Biochemist: The target is a pseudouridine synthase RsuA/RluA-like domain-containing protein from Mesangiospermae.

Target sequence: MLQRKEFSEERKISKFYRALVTGILDDDEVVVTQPIGLVHYPGVAEGLYAACSSGKPAMSKVCVLERLAHQNHTLVQVEIHSGRPHQIRIHLAYIGHPLVDLEQAMLHQHILRQHR

Starting nanobody, numbered sequentially along its chain: QVQLVESGGGSVQAGGSLRLSCAASGNISSIKAMGWFRQGPGKEREGVASILLNFGSTYYTDSVKGRFTISQDNAKNTIYLQMNSLKPEDTAMYFCAGLTSNYVSLLKPSGYDYWGRGTQVTVSS

The predicted pose of the binder on its target:
Amino acid sequence: MLQRKEFSEERKISKFYRALVTGILDDDEVVVTQPIGLVHYPGVAEGLYAACSSGKPAMSKVCVLERLAHQNHTLVQVEIHSGRPHQIRIHLAYIGHPLVDLEQAMLHQHILRQHR
Amino acid sequence: QVQLVESGGGSVQAGGSLRLSCAASGNISSIKAMGWFRQGPGKEREGVASILLNFGSTYYTDSVKGRFTISQDNAKNTIYLQMNSLKPEDTAMYFCAGLTSNYVSLLKPSGYDYWGRGTQVTVSS
């Protein structure tokens, strides 16, 4: 049985982040729906959050702001509603475009936008 | 392993409405998104609307925003495309498609794994 929503439905609450990623994204917009969960590895007692098919639902909308061909980087805006731990890092790596600079991604957070 | 069957196409005068249906069967648990695509005479197939089945989020090409609505009935494993205020340029073969990947540009045909046979929509002026 399909579910329509797995996040809050009372209002549209969006968080926006800017991130610098490796490589050049071909598409102007990509939506990532890879679930995220706690994955246990040998030697790691508490596990690590990672892409996990049995994890909890997560959705990130990734939009290109600027392609920096000389650096082989892309500046993106990432929209999420309710995030899982490390969601932006995990999702960008999942699509083959991991973060170049985690500090820049954290510095460009855009908080809360109500929709009508 | 997944079958998609469209229905609801036909002929209508400009300004009219049609509702397309796409029933999914088979190994449907693998389907993450479904969408409607169209191909007019001499044109490439283009995305019209898509929906993320688990999240309910919808996406539309600019030319149909405000006129077309994609929706789902999870009890019937069916998606719909309500097409209002139809124009002659909406004339095309309309295809239902299913996506199994956890990332994609949701209006690009190259990302979709399963395709229906299509249903013809003809809008006369």

Structural biologist: The structures and outcomes here are a model's predictions, plausible but untested by experiment.

Biochemist: What happens with N102L and K108N in the nanobody's CDR3?

Structural biologist: N102 hydrogen-bonds to target T33 and Q34 and touches Y94, while K108 forms a salt bridge with target D27. The pair is predicted to be strongly deleterious. No reliable binding pose emerges. Losing polar contacts at both positions may be responsible, but neither mutation can be blamed alone.

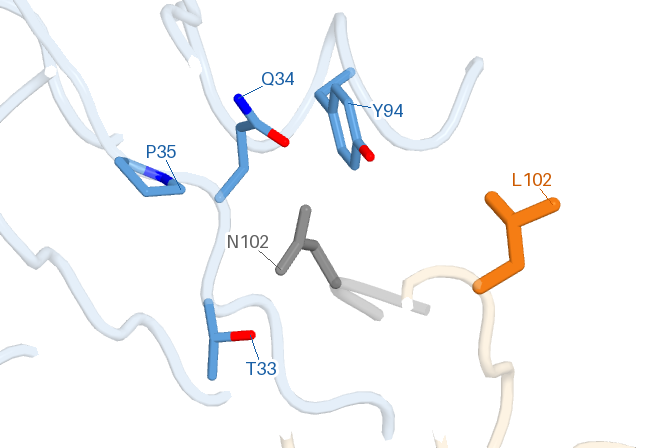
N102L overlaid on the earlier pose, with the old side chain gray, the new one orange and target T33, Q34, P35 and Y94 blue. Throughout, dashed lines are the polar contacts of just the one model drawn; the text follows the consensus of the predictions, so the two can differ.

Biochemist: How about F55R in CDR2 with V104Y in CDR3?

Structural biologist: F55 nestles among target F7, T33, P57, A58 and M59, and V104 shares a backbone hydrogen bond with target V31. This design ranks far worse, and its placement is uncertain. Arginine probably suits that largely nonpolar patch poorly, and tyrosine may crowd the paired backbones.

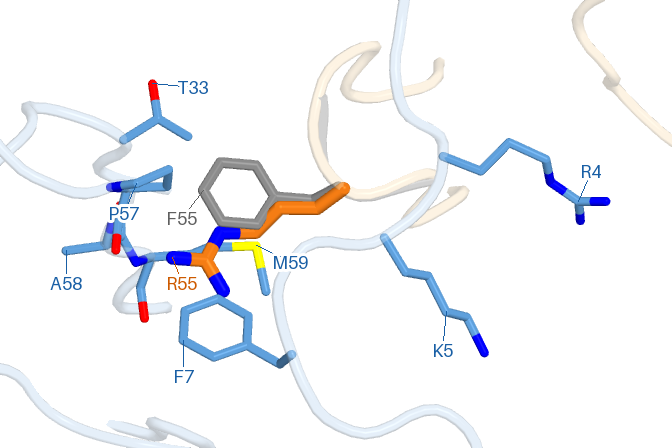
F55R overlaid on the earlier pose, near target F7, T33, P57, A58 and M59.

Biochemist: What does S105F do in CDR3?

Structural biologist: S105 rests against target D27. The mutation is predicted to be neutral, so the starting design remains the baseline. Phenylalanine keeps that contact and reaches target V30, but binder L52 and Y59 each lose a contact, perhaps cancelling the gain.

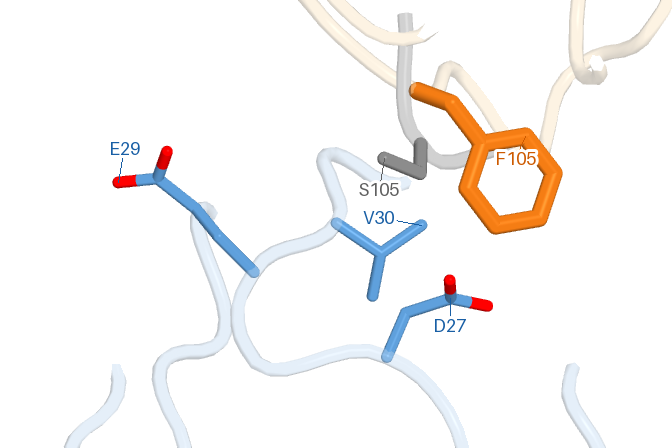
S105F beside target D27, E29 and V30.

Biochemist: And S57D with Y59P, both in CDR2?

Structural biologist: S57 only grazes target M59, while Y59 lies against target V31 and K61. The modelled interface improves, making this the baseline. D57 presses against target M59 and forms a salt bridge with K61, whereas P59 has no lasting contact. Contacts also appear with target M1 and R4. The new charge pair plausibly outweighs the lost tyrosine packing, though this design cannot separate the two mutations.

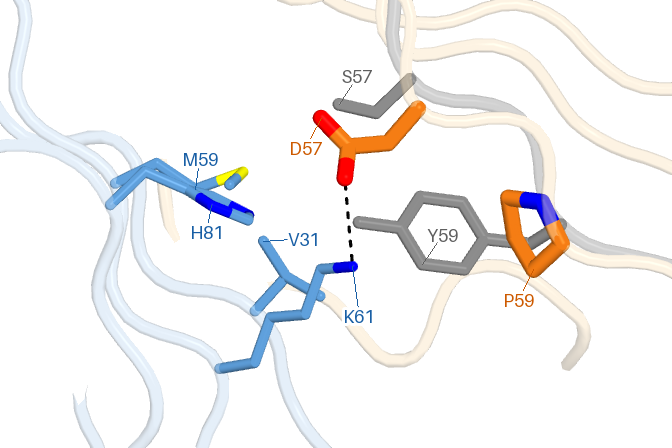
S57D and Y59P with target V31, M59, K61 and H81.

Biochemist: What about L53W in the same loop?

Structural biologist: L53 touches target L2. With tryptophan, the nanobody is predicted to bind more weakly. The ring finds no steady partner, the pose shifts, and contacts with target M1, L2 and R4 disappear. It may be too bulky for this spot.

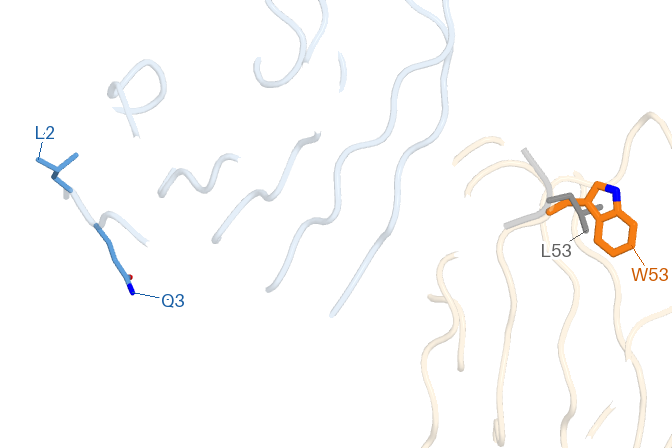
L53W near target L2 and Q3.

Biochemist: How does D57V fare?

Structural biologist: D57 contacts target M59 and pairs with the positive charge of K61. Valine comes out behind in the prediction. It still touches M59 but cannot form the salt bridge, which suggests that the charge matters beyond simply filling space.

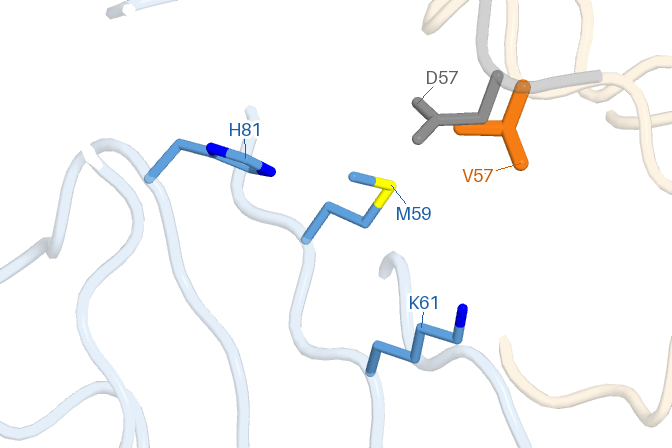
D57V with target M59, K61 and H81.

Biochemist: Back in CDR3, what do S105G and L106M do?

Structural biologist: In the baseline, S105 touches target D27 and hydrogen-bonds to the E29 backbone, while L106 sits against target V31. The pair ranks worse. Methionine retains V31, but glycine only skims the target, and binder N102 loses a hydrogen bond to target T33. Glycine's flexibility may loosen the loop, although methionine could contribute.

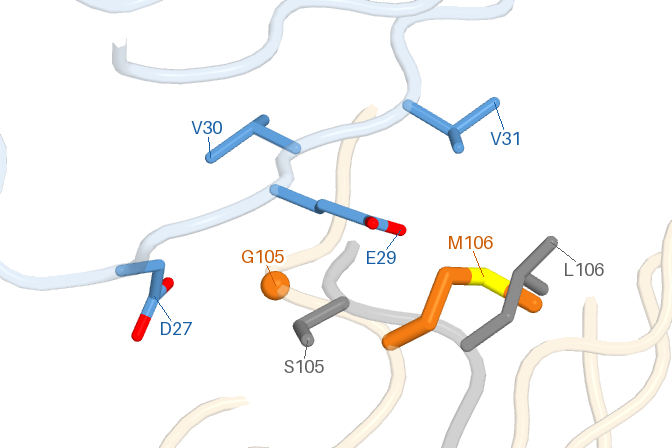
S105G and L106M beside target D27, E29, V30 and V31.

Biochemist: What if L52I in CDR2 accompanies Y103S in CDR3?

Structural biologist: L52 meets target T33, and Y103 covers target V30, Y94 and I95. The modelled interface deteriorates. I52 makes only glancing contacts, and S103 touches target V32 and Y94 but gives up V30 and I95. Serine is probably too small and polar for this hydrophobic surface, though its effect is not isolated.

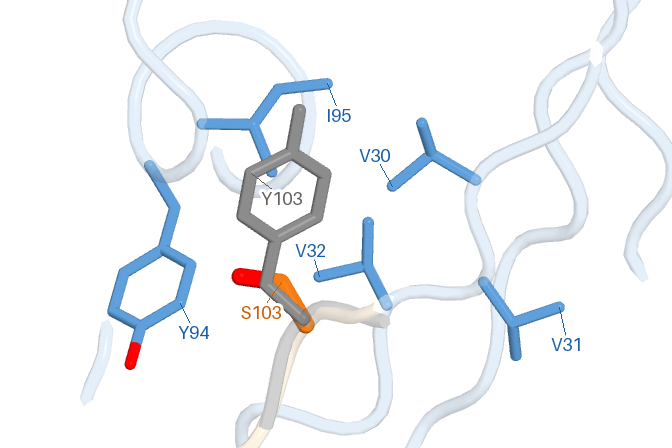
Y103S with target V30, V31, V32, Y94 and I95.

Biochemist: And N54D in CDR2 with N102Y?

Structural biologist: N54 brushes the target from Q3 to F7, while N102 hydrogen-bonds to target T33 and Q34 and touches Y94. The design ranks about level with the baseline and is not kept. D54 stays peripheral. Y102 preserves the backbone pairing with target T33 and adds packing against P35, which may compensate for the lost Q34 hydrogen bond.

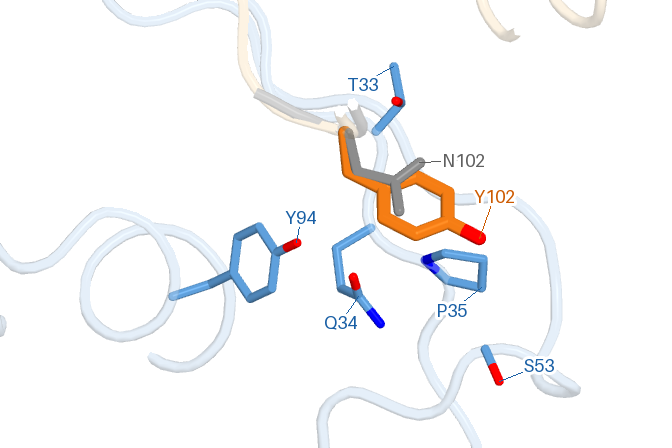
N102Y among target T33, Q34, P35, S53 and Y94.

Biochemist: What comes of I31M in CDR1?

Structural biologist: I31 scarcely reaches target Q3. The prediction is essentially unchanged, and the baseline stands. Methionine makes no persistent contact, so this position probably contributes little with either residue.

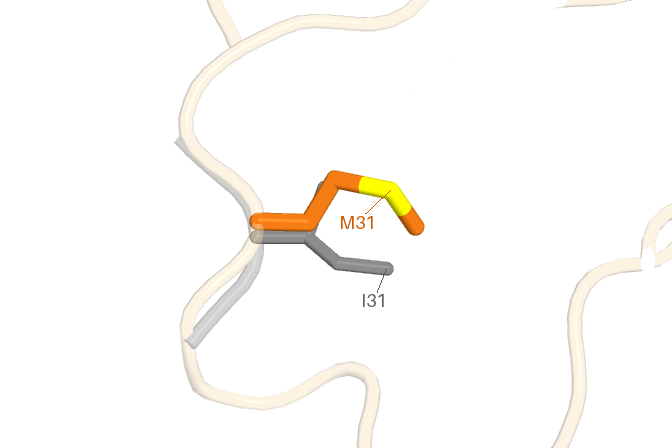
I31M, with no target residue close enough to draw.

Biochemist: How about G56L in CDR2 with Y103L?

Structural biologist: G56 lightly touches target K5, and Y103 lies across target V30, Y94 and I95. This design falls far behind in the prediction, with no dependable pose to inspect. CDR2 may need glycine's small size or backbone freedom, or leucine may replace the aromatic ring poorly.

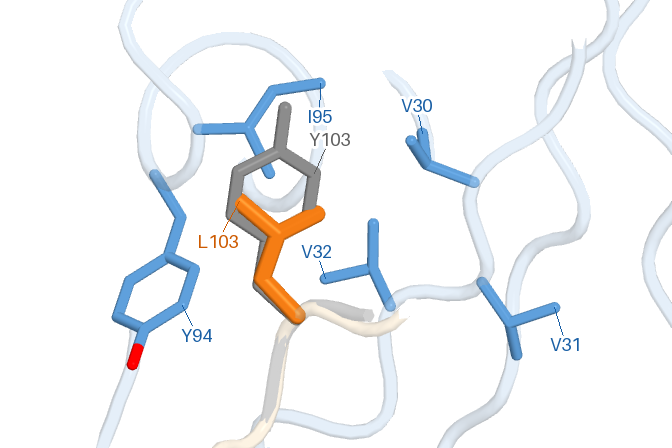
Y103L with target V30, V31, V32, Y94 and I95.

Biochemist: What does S105V do?

Structural biologist: S105 has its contact with target D27 and its hydrogen bond to the E29 backbone. Valine is predicted to be strongly beneficial and enters the baseline. It stays against D27, while binder Y103 gains a hydrogen bond to that same residue, and binder V104 takes over packing against target V31 from L106. Since phenylalanine is neutral here, hydrophobicity alone seems insufficient. Valine branches close to the backbone, which may hold the loop in a favorable shape.

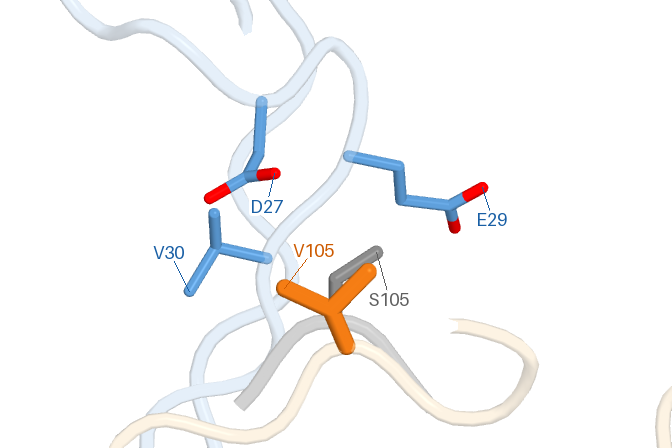
S105V beside target D27, E29 and V30.

Biochemist: And N54R together with V105D?

Structural biologist: N54 now rests on target Q3, and V105 on target D27. The combination ranks far worse. The model cannot place the nanobody with confidence. Aspartate would sit near the target's acidic D27 and E29, so repulsion is a reasonable guess, but arginine may share the blame.

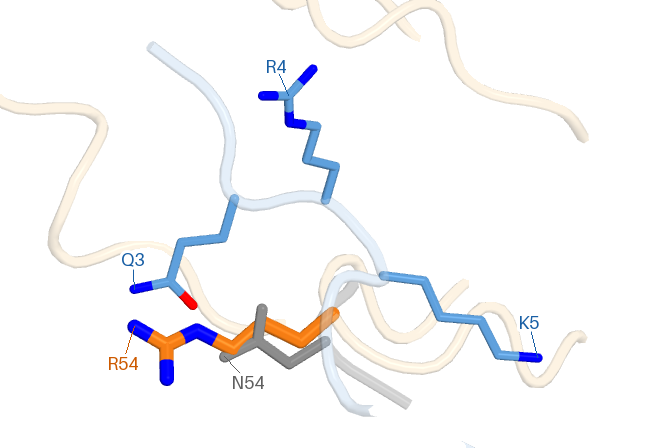
N54R overlaid on the earlier pose, near target Q3, R4 and K5.

Biochemist: What happens with V104I?

Structural biologist: V104 both packs against target V31 and hydrogen-bonds to its backbone. The isoleucine design is predicted to bind more tightly and becomes the baseline. It keeps both interactions and also reaches target T33. The extra carbon apparently fills a small space without disturbing the backbone pairing.

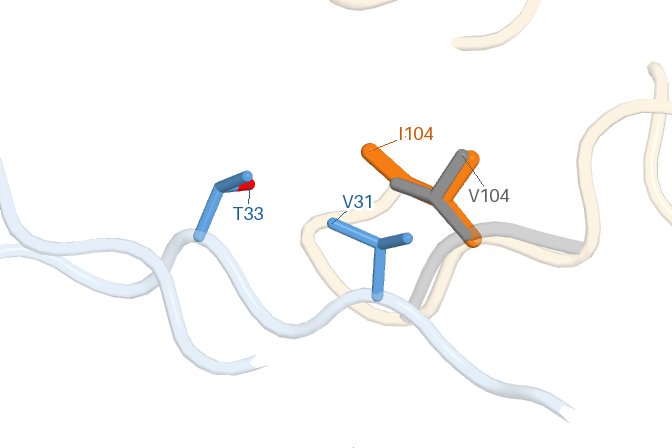
V104I against target V31 and T33.

Biochemist: What about G56W with Y103F?

Structural biologist: G56 has no stable target contact here, while Y103 hydrogen-bonds to target D27 and covers V30 and I95. The modelled interface deteriorates sharply. W56 reaches target K5 and H81, and F103 keeps the hydrophobic contacts but loses the hydrogen bond. Binder D57 also ends up near the like-charged target E29, and binder I104 loses target T33. The missing hydroxyl, a distortion from tryptophan, or both could explain it.

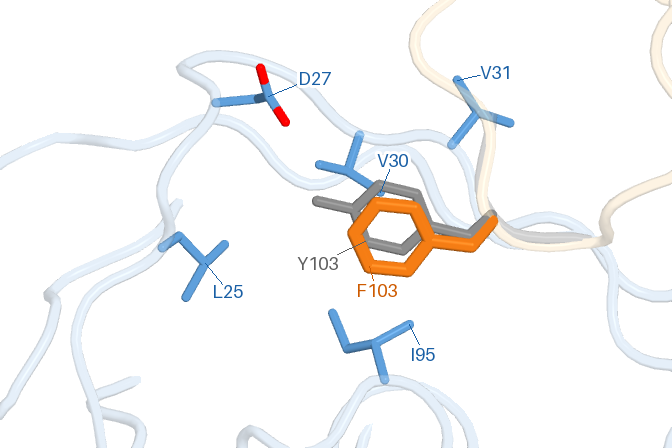
Y103F with target L25, D27, V30, V31 and I95.

Biochemist: How do S29T in CDR1 and L52S fare?

Structural biologist: S29 has no regular partner, and L52 now just grazes target V31, T33 and M59. Together the mutations are predicted to be highly deleterious. T29 brushes target M1, S52 makes no steady contact, and binder I104 loses target T33. These small changes hardly explain so large an effect, though leucine might support the neighboring binder side chains.

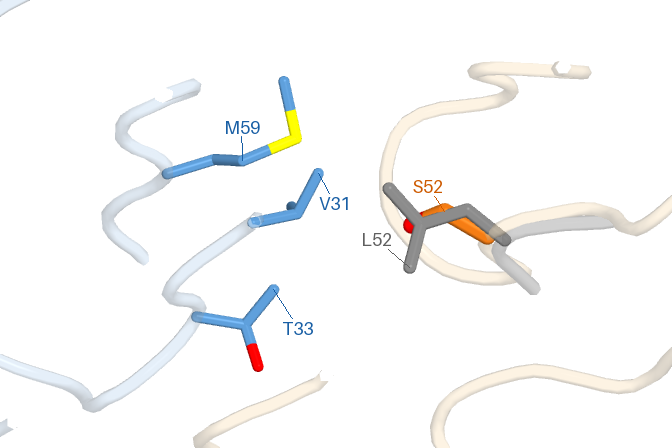
L52S near target V31, T33 and M59.

Biochemist: And P59Y with L106P?

Structural biologist: P59 makes no sustained contact, and L106 only skims target V31. The design comes out ahead in the prediction and is kept. P106 settles against V31, while the restored Y59 lightly touches target V31 and K61. Binder F55 and D57 regain packing against target P57 and M59, respectively. Proline may stiffen CDR3, and removing one may relax CDR2, but the credit cannot be divided.

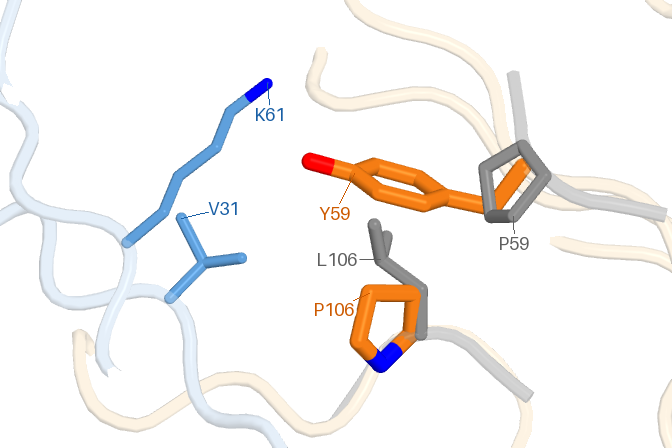
L106P and P59Y with target V31 and K61.

Biochemist: Which design ranks best overall?

Structural biologist: The one carrying S57D, V104I, S105V and L106P. It ranks far better than the start, and its interface is predicted with confidence.

Its sequence is: QVQLVESGGGSVQAGGSLRLSCAASGNISSIKAMGWFRQGPGKEREGVASILLNFGDTYYTDSVKGRFTISQDNAKNTIYLQMNSLKPEDTAMYFCAGLTSNYIVPLKPSGYDYWGRGTQVTVSS

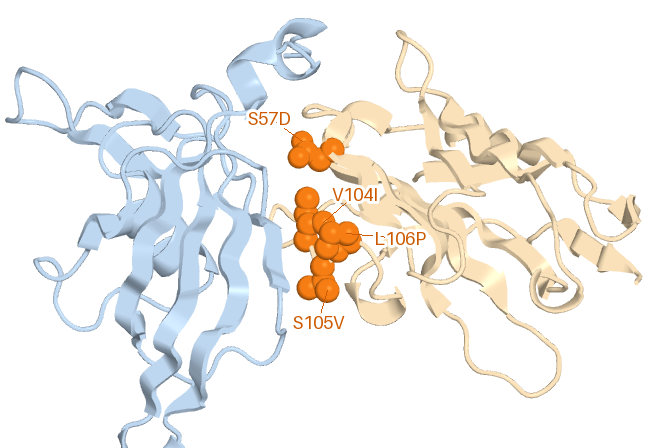
The whole final complex, with the target pale blue, the binder pale orange and side chains that differ from the start as orange spheres.

Biochemist: So what does this target want from a binder?

Structural biologist: The predictions favor a CDR3 whose backbone pairs with target T33 and V31 through positions 102 and 104. Asparagine at 102 adds hydrogen bonds, though tyrosine appears tolerable. Tyrosine at 103 covers target V30 and I95 while bonding to D27. Isoleucine at 104 and valine at 105 supply branched, nonpolar side chains, proline fits at 106, and lysine at 108 pairs with target D27.

In CDR2, they favor phenylalanine at 55 against target T33, P57, A58 and M59, and an acidic residue at 57, which in the final model bridges to target R11 and K61.

They disfavor tryptophan at 53 and losing the charge at 57. Less certainly, because these mutations come in pairs, they argue against arginine at 55, bulk at 56 or 104, glycine or aspartate at 105, and replacing binder L52 or Y103.